Editing an antibody against a Kyrpidia spormannii nucleotidyl transferase domain

The binder covers a surface of helix and adjoining loops, where acidic side chains mingle with aromatic and aliphatic ones. This surface belongs to the polymerase nucleotidyl transferase domain-containing protein of Kyrpidia spormannii, and the binder is an antibody Fv. All structures and binding changes here are computed, with nothing measured in the lab.

Target sequence: MAMNSLERLKFFGPRHRTYVCLVLERVQKYYADRLLAFAIYGSYARRENRMNSDLDLLIVLREASIRRERIEEFITEVEMFCESEAQELYEQDGVLCDLSPMLLVEEEALQFQPIYSQI

Starting binder: VH: DVKLVESGGGLVKLGGSLKLSCAASGFTFSSNLMSWVRQTPEKRLELVATINPDGSITYHPDTMKGRFTISRDNAKNTLYLQMSSLKSEDTALYYCARIQNNDGALVMYWGQGTTLTVSS VL: DVVMTQTPLSLPVSLGDPASISCRSSQSLLHKSRPTQLHWYLQKPGQSPKLLIYKVSNRASGVPDKFSGSGSGTDFTLKISRVEAEDQGVYFCSQSLRQPYTFGGGTKLEIK

Computed backbone of the complex, before any changes:
């Protein structure tokens, strides 16, 4: 799923694409069987992203801690894991690609479904 | 010693076109982000365009899109700005700027500028 | 775009007096992984802008210690402890965190 999304995205050069690919692969490998759903949304999904746009990530987990601990886990295991590539992208190409995760557990994600059904 | 020498400015009629050049020396041109920045008669500074080291990525603010094109020739250590459909508000002093990584800061080093005057 | 707002726009000072210039950004320049990309440039009469202060508080090479920068987030200040004739010109703050890079409107410092 994440690999197919990569082909539809707009990138500012090969270093940008490589970084996003690394992030997507790391999310899948790190969360593994905890990962119920994973999607890019926001400006990247609409191909409206700019050189300073956040990469908005929807991550739905089978089980997770409180929101602060989820964010700390993502920073430590995904963001810091990929930091050298993010720094090179910023310094060499001027692209600021901050990661903006929405980390939900299954019951939180089900609550969003009624909202979309009303639309 | 770092030198940025802009050229190609002059007097141009409304709707006209002009290409600016910037000759760079004293640093590894091909390893640097480069920009054009203009200073209006009111002394305001505005980024016009940015280009990455290998030229594969360019950025133009929305107000400049479609009329201005930044490019570079790394073999000649030269930065370019192609301008078209010129308007009176494009009258300004145009600077070539090197964006240097200075201990984690992305800072600009400026040339002396070349003047564009757009007249009727 | 990040809007940079400088005050005052005109700053007449007596020789030897201190001066202070304020710069505000419309968005926080604080970043978890990048240093604060807030810089000050001085454009002396008839010259191009030259780097004065980078990363809020670091003096560029050759800049006297009478120049100091401070601040964080959205609010930044440049101070000159004793103004001399050679300090006259237009001072610009600038951010280089988010494209397009943007500049304050400038502060013209003059000896009165």
């Amino acid at each position: 799923m994440a690999m197919n999304s990569l082909e539809r995205l707009k990138f500012f050069g090969p270093r940008h694409r490589t970084y996003v690919c690394l992030v997507l692969e790391r999310v899948q490998k790190y969360y593994a069987d905890r990962l119920l759903a994973f999607a890019i949304y926001g400006s990247y999904a609409r191909r409206e992203n700019r050189m300073n746009s956040d990469l908005d990530l929807l991550i739905v987990l089978r089980e997770a801690s409180i929101r602060r601990e989820r964010i700390e886990e993502f920073i430590t295991e995904v963001e810091m894991f990929c930091e050298s590539e993010a720094q090179e992208l910023y310094e060499q190409d001027g692209v600021l690609c901050d990661l903006s995760p929405m980390l939900l557990v299954e019951e939180e994600a089900l609550q969003f479904q009624p909202i979309y059904s009303q639309i | 010693d770092v030198k940025l020498v802009e050229s190609g400015g002059g007097l141009v009629k409304l709707g006209g076109s002009l290409k600016l050049s910037c000759a760079a020396s004293g640093f590894t041109f091909s390893s640097n982000l480069m920009s054009w920045v203009r200073q209006t008669p009111e002394k305001r500074l505005e980024l016009v365009a940015t280009i990455n080291p290998d030229g594969s990525i360019t950025y133009h603010p929305d107000t400049m899109k479609g009329r201005f094109t930044i490019s570079r020739d790394n073999a000649k250590n030269t930065l370019y700005l192609q301008m078209s459909s010129l308007k009176s508000e494009d009258t300004a002093l145009y600077y070539c700027a090197r964006i240097q990584n200075n201990d984690g800061a992305l800072v600009m080093y400026w040339g002396q500028g070349t003047t564009l005057t757009v007249s009727s | 775009d990040v809007v940079m707002t400088q005050t005052p726009l005109s700053l007449p000072v007596s020789l030897g007096d201190p001066a202070s210039i304020s710069c505000r950004s419309s968005q926080s320049l604080l970043h978890k992984s990048r240093p604060t990309q807030l810089h000050w440039y001085l454009q002396k009469p008839g010259q191009s802008p030259k780097l004065l202060i980078y990363k809020v508080s670091n003096r560029a090479s050759g800049v006297p210690d009478k120049f100091s920068g401070s601040g964080s987030g959205t609010d930044f200040t440049l101070k000159i402890s004793r103004v001399e004739a050679e300090d006259q010109g237009v001072y610009f703050c600038s951010q280089s965190l988010r494209q397009p890079y943007t500049f304050g409107g400038g502060t013209k410092l003059e000896i009165k």

Numbering runs sequentially along each chain. Binder residues are marked VH or VL, and unmarked residues are the target's. Each variant is built on and compared with the incumbent, the best design so far.

1. What is your best estimate: does VH I57M/Y59F strengthen, weaken or preserve binding? Prediction: Strengthens, by this estimate. In CDR-H2, VH Ile57 lies against Phe12, Gly13, Met51 and Asp93, while the methionine in this model touches only Phe12. VH Phe59 keeps the tyrosine's contact with Met51. Shedding a hydroxyl may suit that nonpolar neighbour, but the contacts do not explain the gain, and neither edit can take sole credit. Both carry forward.

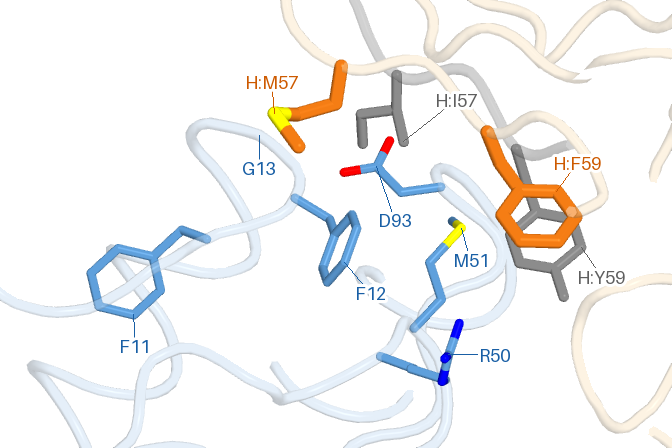
VH I57M/Y59F near Phe12, Gly13, Met51 and Asp93, with old side chains gray, new ones orange and target residues blue. Dashes in these pictures mark polar contacts in a single prediction; the description keeps to bonds found in a majority of the models.

2. In terms of binding, is VH L33K with VL L97I an improvement or a regression? Prediction: A large regression. In the incumbent, VH Leu33 of CDR-H1 rests on Gln92 and Asp93, and VL Leu97 of CDR-L3 on Tyr90 and Leu96. The variant cannot be placed reliably on the target. Lysine may be too long for its space despite the nearby acid, or isoleucine's branching may spoil the fit. Neither edit is kept.

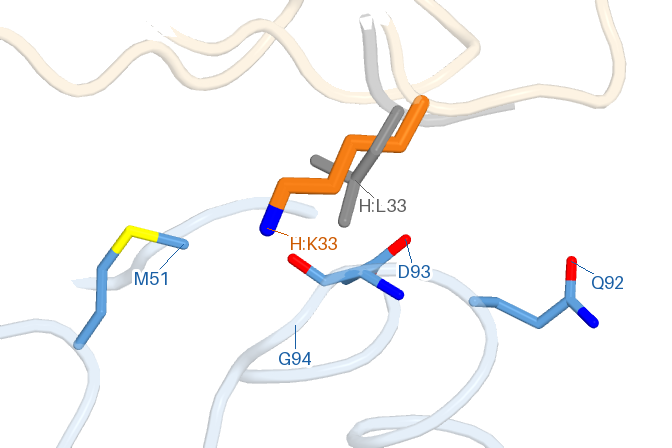
VH L33K laid onto the incumbent's pose, near Gln92 and Asp93.

3. Is VL Y101E likely to make the binder stickier? Prediction: No, likely far less sticky. VL Tyr101 in CDR-L3 only grazes Gly94, yet with glutamate the model finds no convincing complex. So light a contact hardly explains this. The ring may support the binding loops, or a new negative charge may be unwelcome near an acidic surface. The tyrosine stays.

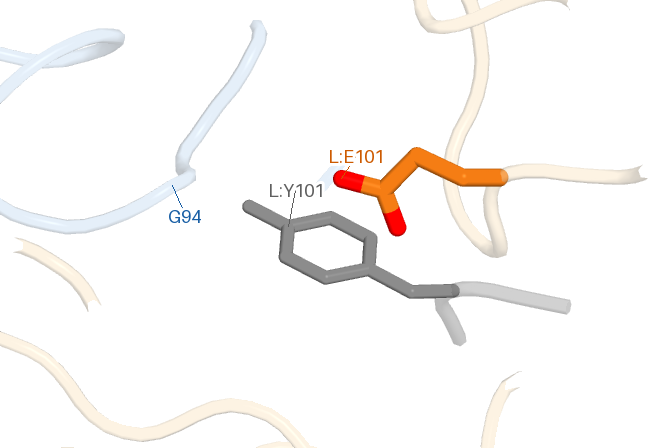
VL Y101E beside Gly94.

4. If VH D54N/L106F were made, would binding suffer? Prediction: Yes, severely. VH Asp54 in CDR-H2 has no lasting contact with the target, while VH Leu106 in CDR-H3 leans on Tyr90. With both replaced, the binding arrangement becomes uncertain. Phenylalanine could crowd Tyr90, but the loss of the aspartate could equally be responsible. The incumbent stands.

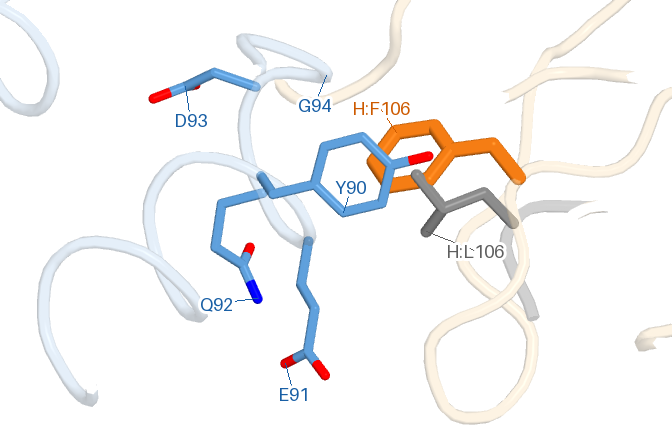
VH L106F near Tyr90 and Glu91.

5. Before I put VH N101D with VL S96A on the order sheet, does it hurt binding? Prediction: Yes, badly. VH Asn101 in CDR-H3 hydrogen-bonds to Glu91, and the backbone of VL Ser96 in CDR-L3 to Tyr90. The variant yields no dependable pose. Aspartate replaces a hydrogen-bond donor with a charge that should repel Glu91. Alanine retains the backbone groups but might alter the loop, so the blame remains open. Both are dropped.

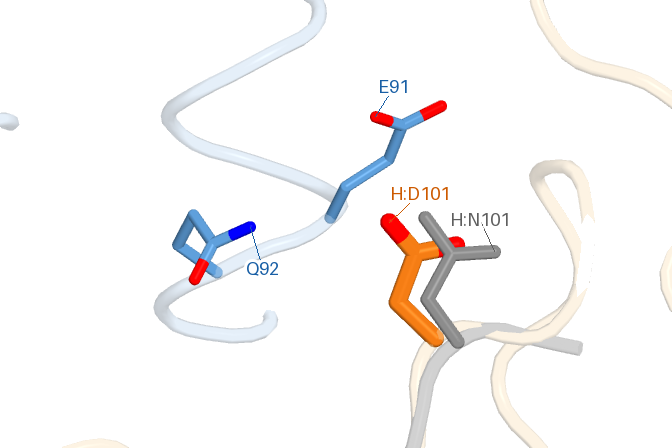
VH N101D near Glu91 and Gln92.

6. By your best estimate, does VH S56T with VL R98G strengthen, weaken or preserve binding? Prediction: Weakens, by this estimate. VH Ser56 in CDR-H2 brushes Gly13 and Pro14, and threonine brushes only Gly13. VL Arg98 in CDR-L3 lies against the target's Asn52 and Leu96, whereas glycine scarcely reaches the former and loses the latter. That lost packing is the likelier cause, though it is not tested alone. The pair is set aside.

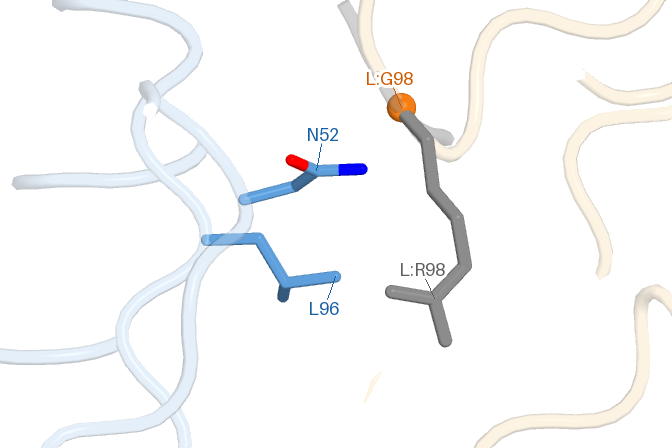
VL R98G beside the target's Asn52 and Leu96.

7. For binding, is VH L106I an improvement or a regression over the incumbent? Prediction: Neither; it performs on par. Isoleucine sits against Tyr90 as leucine does, suggesting that either medium-sized aliphatic side chain can cover the ring. With nothing gained, leucine remains.

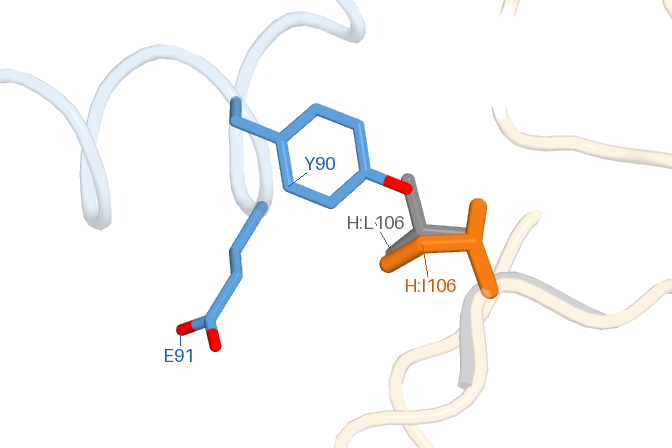
VH L106I near Tyr90 and Glu91.

8. Is VH D54S likely to make the binder stickier toward the target? Prediction: No, likely much less sticky. This edit alone leaves the complex without a trustworthy pose, although VH Asp54 has no regular target partner. The contacts offer no explanation; perhaps the aspartate shapes CDR-H2 or contributes through its charge. Its loss might also account for variant 4, so the phenylalanine there cannot be blamed with confidence. Aspartate is retained.

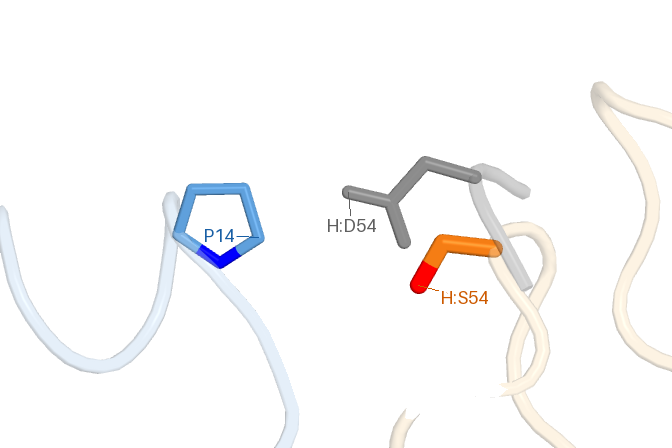
VH D54S near Pro14.

9. If VH Q100E and VL S33K were made together, would binding suffer? Prediction: No, binding would actually improve. VL Ser33 in CDR-L1 just reaches Glu83, while lysine lies along it and forms salt bridges with Glu79 and Glu83. Nearby, VL Arg34 gains contact with Leu96 and loses its hydrogen bond to the Ala86 backbone, and the VL Leu97 backbone bonds to Tyr90. VH position 100 in CDR-H3 has no persistent target contact before or after. Charge pairing by the lysine is the plausible source of the gain, but it is not isolated. Both edits join the incumbent.

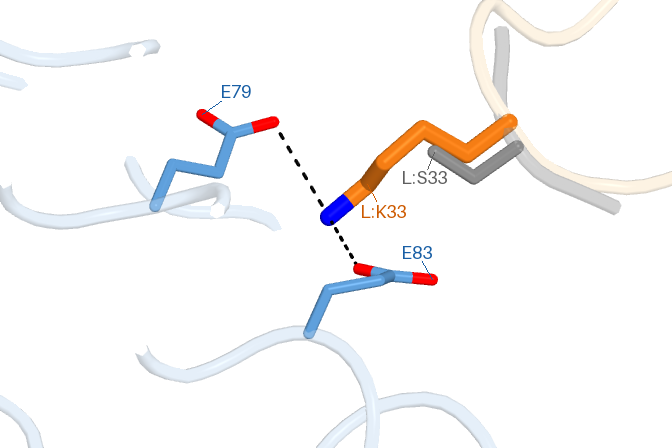
VL S33K with Glu79 and Glu83.

10. Before I order VH S56Y, tell me: does it hurt binding? Prediction: No, it's essentially neutral. VH Ser56 now rests on Pro14, and tyrosine covers Gly13 as well. VH Asp54 picks up a salt bridge with Arg15, but VH Met57 gives up the contact it makes with Gly13 in this incumbent. The gains and loss may offset each other. Serine stays.

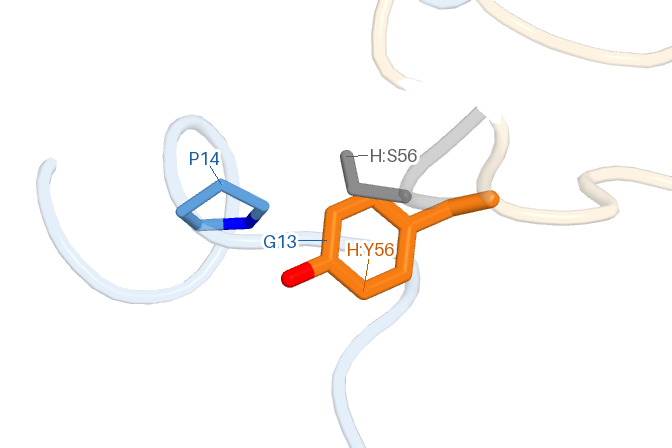
VH S56Y beside Gly13 and Pro14.

11. Would you estimate that VH N101Y with VL H31Y strengthens, weakens or preserves binding? Prediction: Weakens, by this estimate. VH Tyr101 presses against Glu91 without the asparagine's hydrogen bond. In CDR-L1, VL Tyr31 matches the histidine, touching Leu96 and Asp98 and hydrogen-bonding to Asp98. Elsewhere, VL Lys33 loses its salt bridges and VH Ser56 leaves Pro14. New salt bridges from VL Lys32 to Glu83 and VH Asp62 to Arg50 apparently fail to compensate. Either larger side chain could be shifting the interface, and neither is adopted.

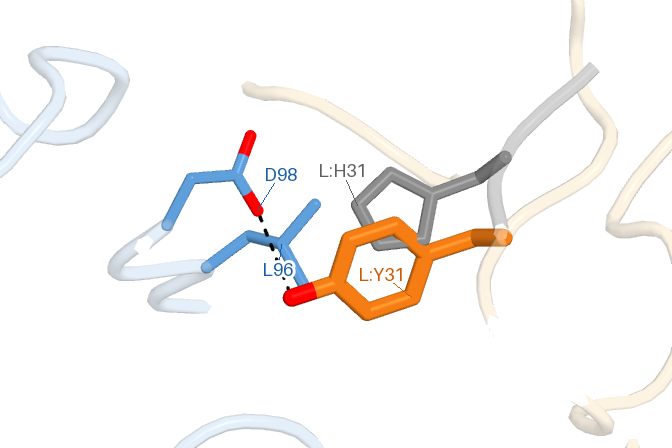
VL H31Y with Leu96 and Asp98.

12. In binding terms, is VH L33S an improvement or a regression? Prediction: An improvement. Leucine touches Asp93, whereas serine hydrogen-bonds to the backbone of Gln92. VH Pro53 also settles against Gln92 and VL Gln37 gains a hydrogen bond to Tyr90, though the VL Leu97 backbone loses its own. A small polar side chain seems to let this region seat better, consistent with the long lysine being a poor fit in variant 2. This becomes the incumbent.

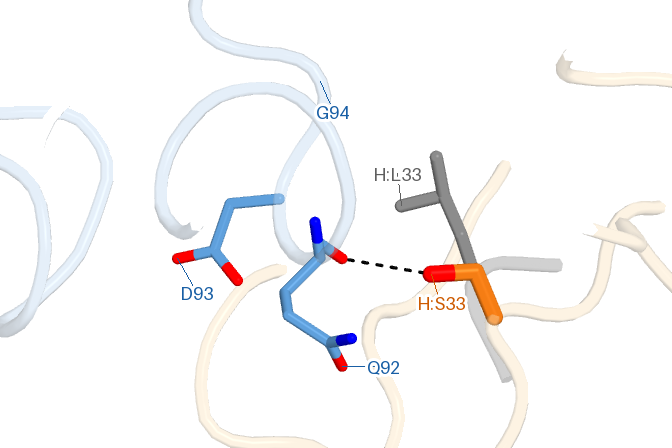
VH L33S near Gln92, Asp93 and Gly94.

13. Is VL H31N likely to make the binder stickier? Prediction: No, likely less sticky. Asparagine preserves the hydrogen bond to Asp98 but loses the histidine's packing against Leu96 and Asp98. The bond from VL Gln37 to Tyr90 also disappears. The ring evidently offers something a hydrogen bond alone does not, so histidine is kept.

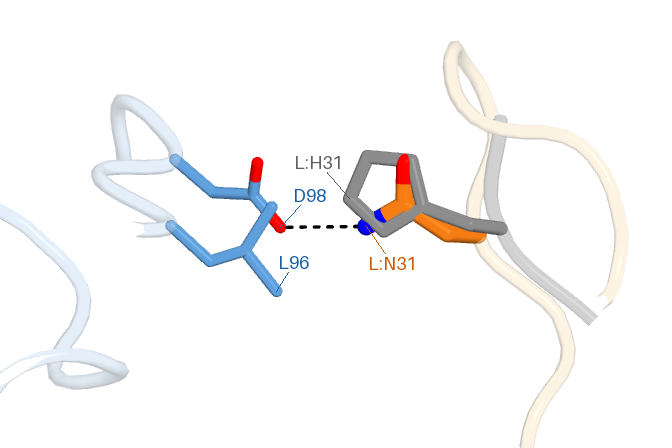
VL H31N beside Leu96 and Asp98.

14. If VL K33W/Q37V were made, would binding suffer? Prediction: Yes, it would. Tryptophan spreads over Ile75, Glu79, Met80 and Glu83 and hydrogen-bonds to Glu79, but cannot form the lysine's salt bridges. Valine, also in CDR-L1, only skims Tyr90, where glutamine makes a hydrogen bond. VH Ser56 and VH Met57 lose touch with Pro14 and Gly13, respectively. Broader packing seems not to repay these losses, though the edits cannot be judged separately. The incumbent holds.

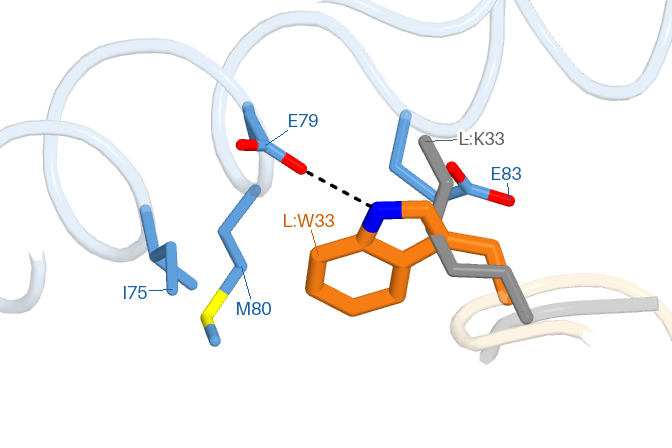
VL K33W with Ile75, Glu79, Met80 and Glu83.

15. Before VL H31S/L97M goes on the order sheet, does it hurt binding? Prediction: Yes, binding suffers greatly. VL His31 and VL Leu97 both bear on Leu96 in the incumbent, and the variant has no credible placement. Serine removes the ring that variant 13 suggests is useful, while flexible methionine may fit less snugly than leucine. Disturbing both could leave Leu96 poorly covered. Neither edit carries forward.

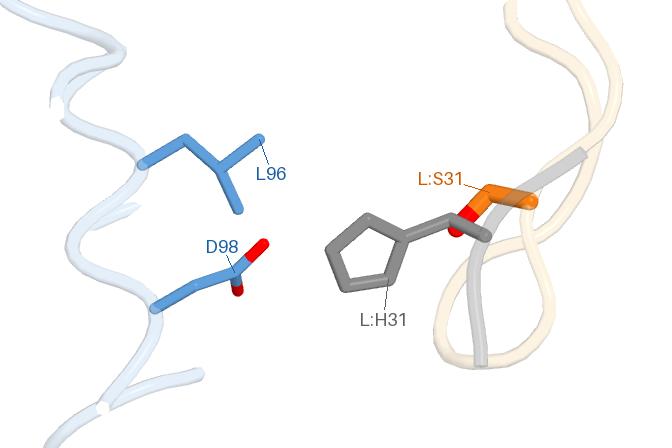
VL H31S near Leu96 and Asp98.

The best design overall is variant 12, which carries VH L33S/I57M/Y59F/Q100E and VL S33K. It is predicted to bind far better than the starting design, with a confidently modelled interface.

Final binder: VH: DVKLVESGGGLVKLGGSLKLSCAASGFTFSSNSMSWVRQTPEKRLELVATINPDGSMTFHPDTMKGRFTISRDNAKNTLYLQMSSLKSEDTALYYCARIENNDGALVMYWGQGTTLTVSS VL: DVVMTQTPLSLPVSLGDPASISCRSSQSLLHKKRPTQLHWYLQKPGQSPKLLIYKVSNRASGVPDKFSGSGSGTDFTLKISRVEAEDQGVYFCSQSLRQPYTFGGGTKLEIK

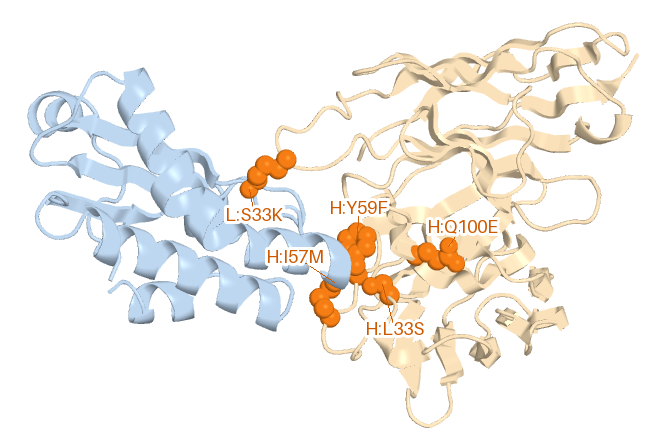
The whole final complex, with the target pale blue, the binder pale orange and side chains that differ from the start as orange spheres.

For this target, the predictions favor positive charge facing Glu79 and Glu83, supplied by VL Lys32, VL Lys33 and VL Arg34. Around Tyr90 they favor leucine or isoleucine at VH 106 and a hydrogen bond from VL Gln37. Glu91, Gln92 and Asp93 suit compact polar partners: VH Asn101, VH Ser33 and VH Asn52, respectively. Leu96 and Asp98 are best served by histidine at VL 31, which both packs and hydrogen-bonds, with VL Leu97 and VL Arg98 helping to cover Leu96. Phe12 and Met51 take nonpolar side chains, as in the VH Met57 and VH Phe59 pair.

The predictions argue against giving up the ring at VL 31, putting glutamate in place of VL Tyr101, or replacing VH Asp54, even though those last two residues have little direct contact with the target. On the weaker evidence of paired edits, they also discourage lysine at VH 33, aspartate or tyrosine at VH 101, glycine at VL 98, and trading the charge at VL 33 for bulk.